User: How can a small helical binder suit a surface that mixes oily side chains with charged and amide groups? The target is a DUF4168 domain-containing protein from Flavobacteriaceae.

Target sequence: MSQFKKTTLVLFVTLLGGLSFMQAQNLQAQSKVTDAELEKFADAFQVVQMENQKAQQQMVTVIQDNGMEVERFSTIQQATSNPNQEVDATDAEMKKHEAIMAEIKKMQPAIEAKMEKAVADSGITIERYQAIGTALQ

Starting minibinder: SEMMLKLLYYLIKIAVRQRWRALNGPDAEEGEEVEREFEAEAARILRSLSPETIAALEATTKGRVQGQLDFVEWFFYTLLYQ

Expert: It has to cover the nonpolar patches while leaving polar groups with partners or access to water. All structures and outcomes here are computed, and none has been checked by experiment.

User: What does Met3→Leu do in the binder's first helix?

Expert: Met3 rests against target Val33, Leu38, Ala135 and Leu136. The design comes out level with the start, which remains the baseline until something beats it. Leucine reaches the same residues, so either hydrophobic side chain seems to serve.

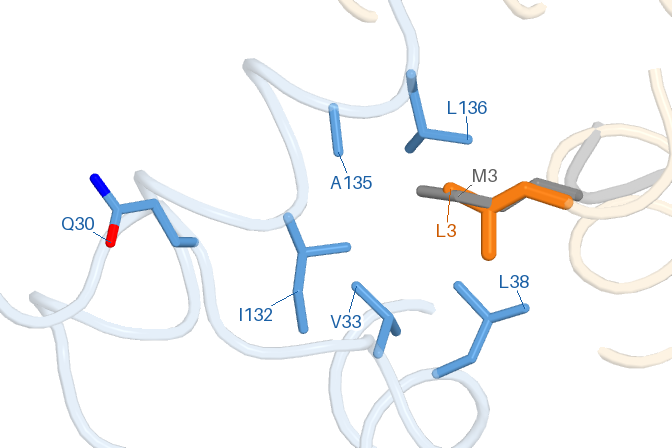
Met3→Leu beside target Val33, Leu38 and Leu136, with the old side chain gray, the new one orange and target residues blue. These views use one predicted model apiece and draw its polar contacts as dashes; some don't hold up in repeat predictions, and the text doesn't count them.

User: And Tyr81→Thr, in the binder's tail?

Expert: Tyr81 has no stable contact with the target. The prediction is essentially unchanged. Threonine finds no partner either.

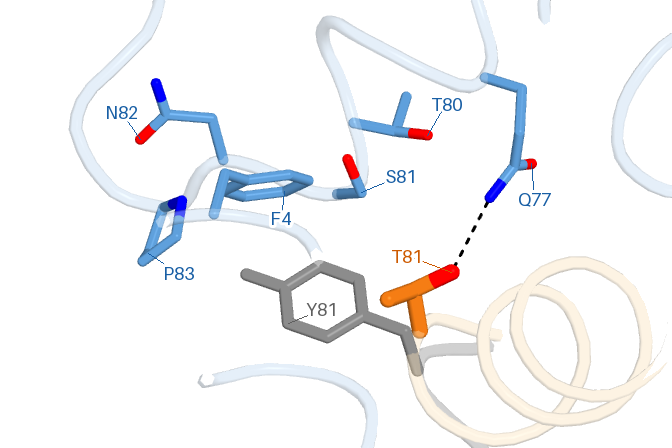
Tyr81→Thr near target Gln77, Thr80 and Ser81.

User: What about Gln82→Lys?

Expert: Gln82 only grazes target Met101 and Lys105. This design ties with the baseline. Lysine just brushes Lys105, probably too lightly for its charge to matter.

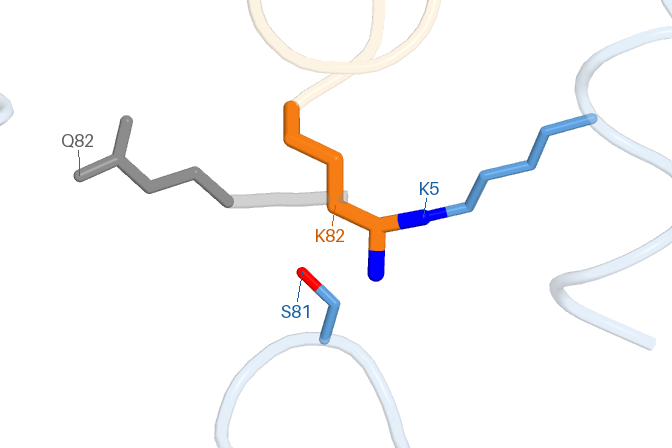
Gln82→Lys with target Lys5 and Ser81, the old binder overlaid on the new pose.

User: And Gln82→Ala?

Expert: This removes the amide from that loosely engaged glutamine, and the result is level. Alanine still skims target Met101 and Lys105, suggesting the longer side chain adds little here.

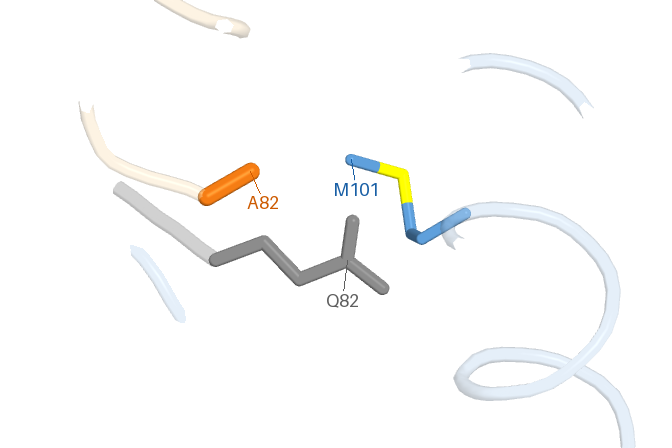
Gln82→Ala near target Met101.

User: How does Glu73→Leu + Tyr81→Asn fare?

Expert: Glu73, in the binder's third helix, touches target Lys5, while Tyr81 is free. The pair makes no real difference to the prediction. Neither new residue holds a contact, so the one with Lys5 looks dispensable.

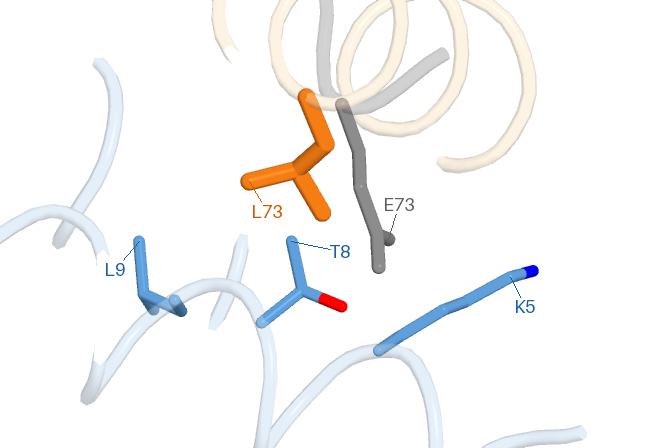
Glu73→Leu near target Lys5, Thr8 and Leu9.

User: What about Tyr81→Leu?

Expert: The tyrosine has no lasting partner to lose, and the design comes out even. Leucine is also unengaged, although binder Leu11 picks up target Phe45 elsewhere.

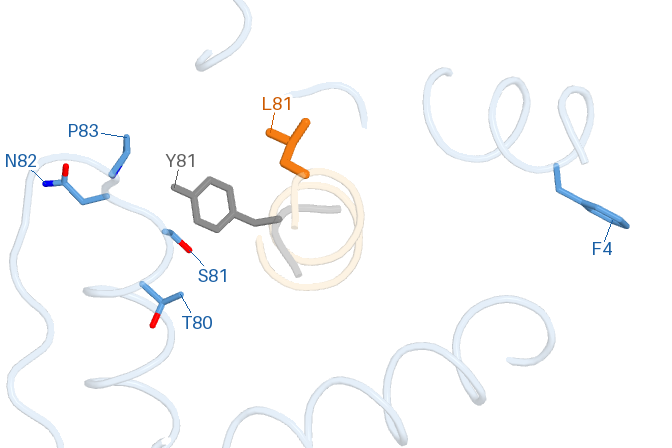
Tyr81→Leu near target Phe4, Thr80 and Pro83.

User: What happens with Leu80→Pro?

Expert: Leu80 sits in the tail without a consistent target contact. The design comes out ahead in the prediction and becomes the baseline. Proline only brushes target Lys105 and Gln108, but binder Gln82 gains a backbone hydrogen bond to Lys105. Binder Phe76 also meets target Met115, and binder Leu11 meets target Phe45. Proline restricts the backbone, which may settle the tail in a useful position.

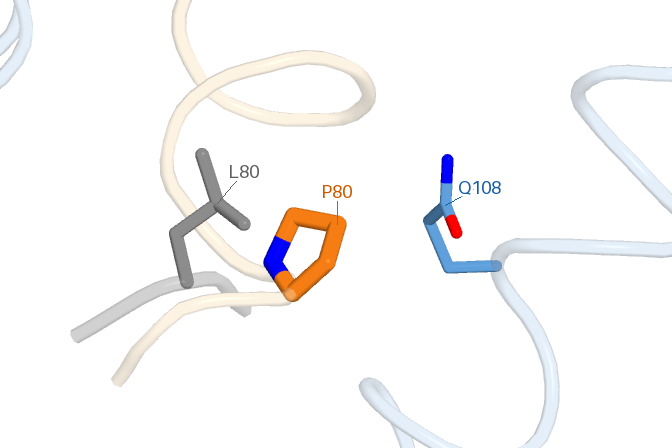
Leu80→Pro near target Gln108, the old binder overlaid on the new pose.

User: And Tyr10→Lys, in the first helix?

Expert: Tyr10 lies against target Leu38 and Glu39. The design draws level with the new baseline. Lysine keeps both contacts and forms salt bridges to target Asp35 and Glu39, but binder Lys6 loses its bridge to Asp35, so the changes may cancel.

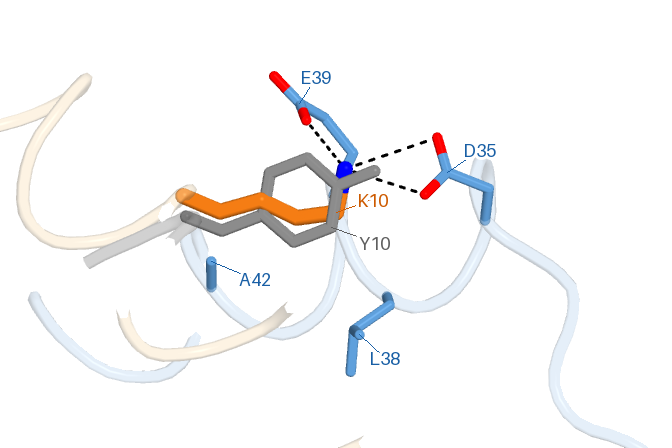
Tyr10→Lys with target Asp35, Leu38 and Glu39.

User: What does Phe75→Ser do?

Expert: Phe75, in the third helix, contacts target Met59, Gln108 and Ile111. The design is neither ahead nor behind. Serine touches target Glu112 and the pose shifts: binder Phe71 trades target Gln56 and Met59 for Glu51 and Ile111, while binder Val72 reaches target Met115. That rearrangement may offset losing the ring.

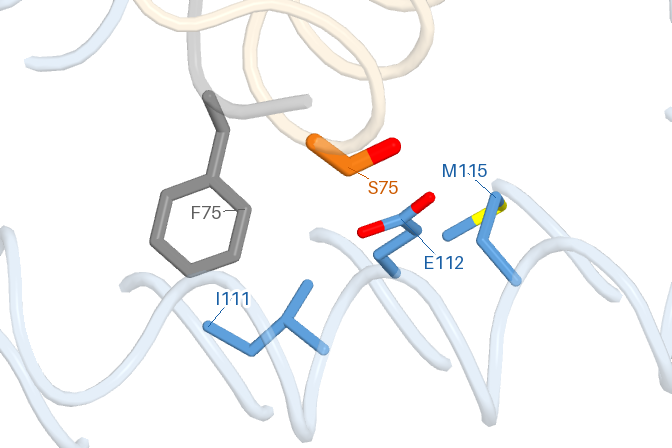
Phe75→Ser with target Ile111, Glu112 and Met115, the old binder overlaid on the new pose.

User: And Trp74→Tyr + Phe75→Ile?

Expert: Both old rings touch target Met59, with Phe75 also meeting Gln108 and Ile111. The prediction puts this design ahead, and both edits carry forward. Tyr74 leans on target Leu16, while Ile75 fits against target Ile111 and Glu112 and makes a backbone hydrogen bond to Gln108. Binder Val72 gains target Ile126, though binder Gln66 leaves target Gln137. Smaller side chains may seat the helix better, but neither edit can be credited alone.

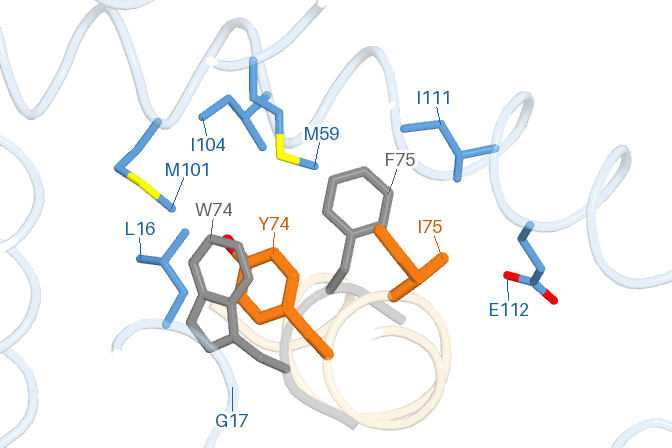
Trp74→Tyr + Phe75→Ile with target Leu16, Met59, Ile111 and Glu112.

User: How about Tyr77→Val?

Expert: In this baseline, Tyr77 hydrogen-bonds from the third helix to target Gln130. The outcome is a tie. Valine makes no lasting contact, so that bond apparently contributes little.

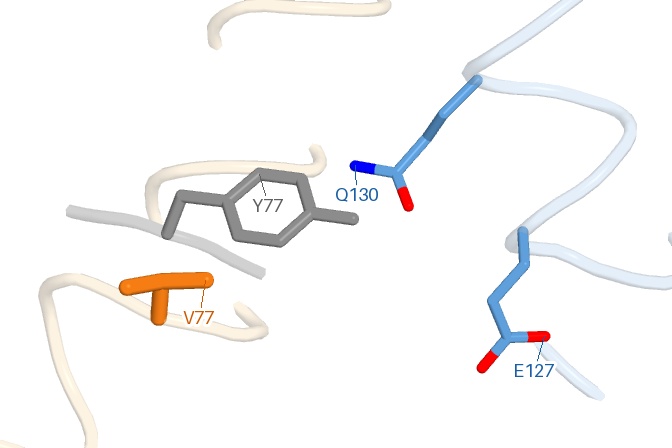
Tyr77→Val near target Glu127 and Gln130.

User: And Tyr77→Thr + Leu79→Glu?

Expert: Tyr77 has that same bond, and Leu79, in the tail, nestles against target Ile104, Lys105 and Gln108. This design comes out behind. Neither replacement holds the target, binder Pro80 leaves Gln108, and binder Gln82 loses its bond to Lys105. Since valine is tolerated at 77, swapping nonpolar leucine for a charge is the likelier cause, though the pair cannot prove it.

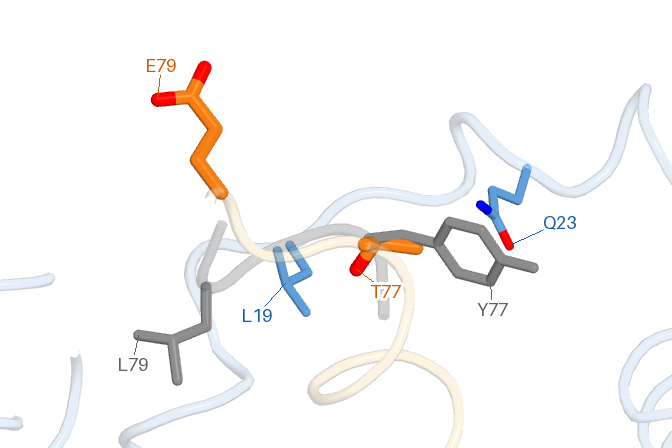
Tyr77→Thr + Leu79→Glu with target Leu19 and Gln23, the old binder overlaid on the new pose.

User: What about Leu7→Pro + Gln82→Phe?

Expert: Leu7, in the first helix, sits among target Leu38, Phe41, Ala42 and Leu136, and Gln82 has its backbone bond to target Lys105. The design falls far behind in the prediction. No reliable pose emerges, so new contacts cannot be read. Proline lacks the backbone NH that helical hydrogen bonding uses and plausibly disrupts this helix, though its effect is not separated from the phenylalanine's.

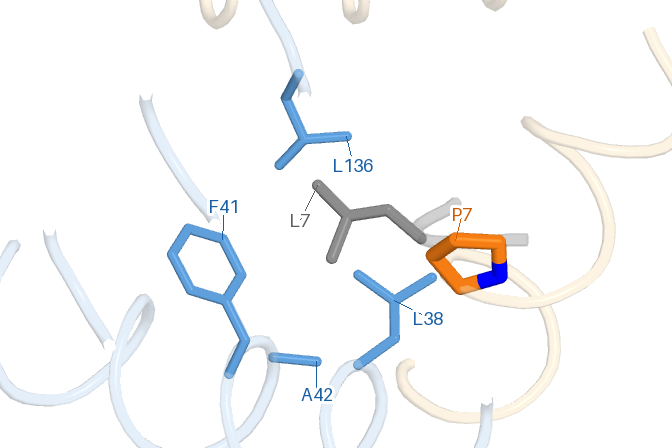
Leu7→Pro with target Leu38, Phe41, Ala42 and Leu136, the variant overlaid on the earlier pose.

User: What does Leu69→Trp do?

Expert: Leu69, in the third helix, lies against target Gln130 and Gly133. The design ends up behind the baseline. Tryptophan instead meets target Leu19, with a hydrogen bond between their backbones, and the pose shifts. Binder Lys62 loses its hydrogen bonds to target Gln137, and binder Leu11 loses target Gln46. The indole is probably too bulky for leucine's place.

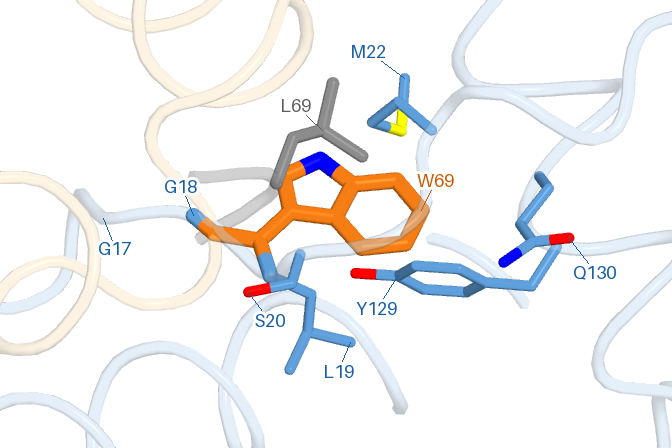
Leu69→Trp with target Leu19, Tyr129 and Gln130.

User: And Val72→Met, on the same helix?

Expert: Val72 touches target Met115, Ile126 and Gln130. This design comes out ahead and is the new baseline. Methionine keeps those partners and adds target Val48 and Tyr129, suggesting that its longer, flexible chain fills space valine leaves open. Among other adjustments, binder Gln66 regains target Gln137, and binder Gln82 hydrogen-bonds to target Gln77.

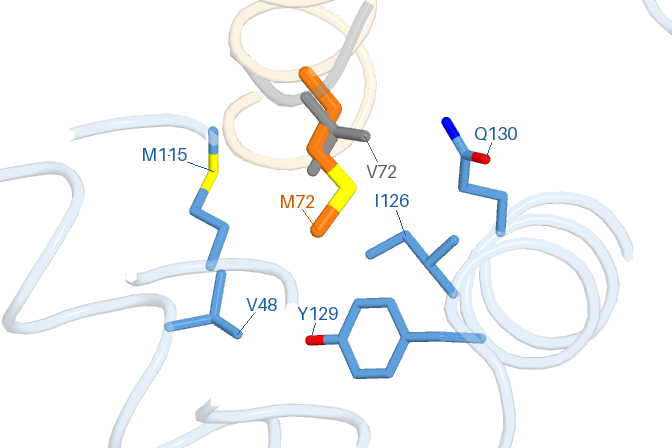
Val72→Met among target Val48, Met115, Ile126 and Tyr129.

User: How does Arg64→Lys + Phe76→Met compare?

Expert: Both lie in the third helix, Arg64 against target Phe45 and Gln49, and Phe76 against target Glu112, Met115 and Ile126. The prediction is level, so the baseline stays. Lysine keeps arginine's partners and methionine loses only Met115, probably because each edit preserves the general chemistry.

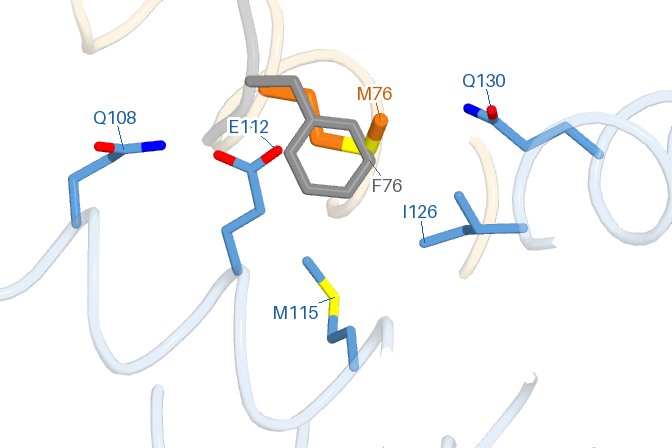
Phe76→Met with target Glu112, Met115 and Ile126.

User: Which design is best overall?

Expert: The one carrying Trp74→Tyr + Phe75→Ile + Leu80→Pro + Val72→Met, which comes out far ahead of the start in the prediction, with a confidently modelled interface.

Its sequence: SEMMLKLLYYLIKIAVRQRWRALNGPDAEEGEEVEREFEAEAARILRSLSPETIAALEATTKGRVQGQLDFMEYIFYTLPYQ

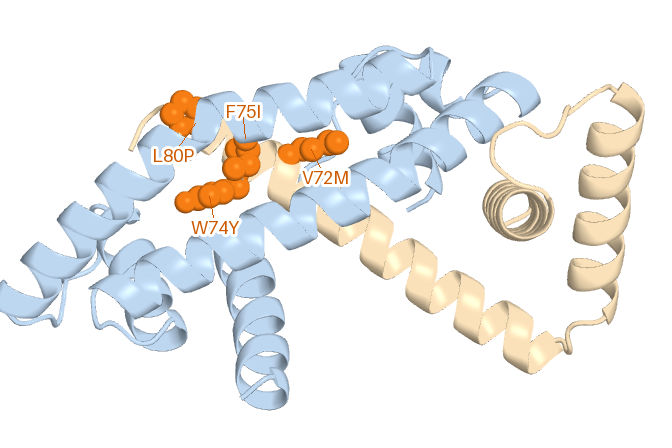
The whole final complex, with the target pale blue, the binder pale orange and side chains that differ from the start as orange spheres.

User: So what does this target want from a binder?

Expert: The predictions favor nonpolar packing from two helices. On the first, binder Leu7 and either methionine or leucine at 3 cover the patch around target Leu38 and Leu136. Binder Lys6 and Lys13 pair with target Asp35 and Glu39, though neither is varied.

On the third helix, they favor leucine at 69, methionine at 72 reaching toward target Val48 and Tyr129, and Tyr74 together with Ile75. Binder Lys62 and Gln68 supply hydrogen bonds and Phe71 broad aromatic packing, also without being varied. In the binder's tail, Leu79 and Pro80 are favored beside target Lys105 and Gln108, while position 81 tolerates varied side chains.

The predictions argue against tryptophan at 69 and, less certainly because the edits are paired, against proline at 7 or glutamate at 79.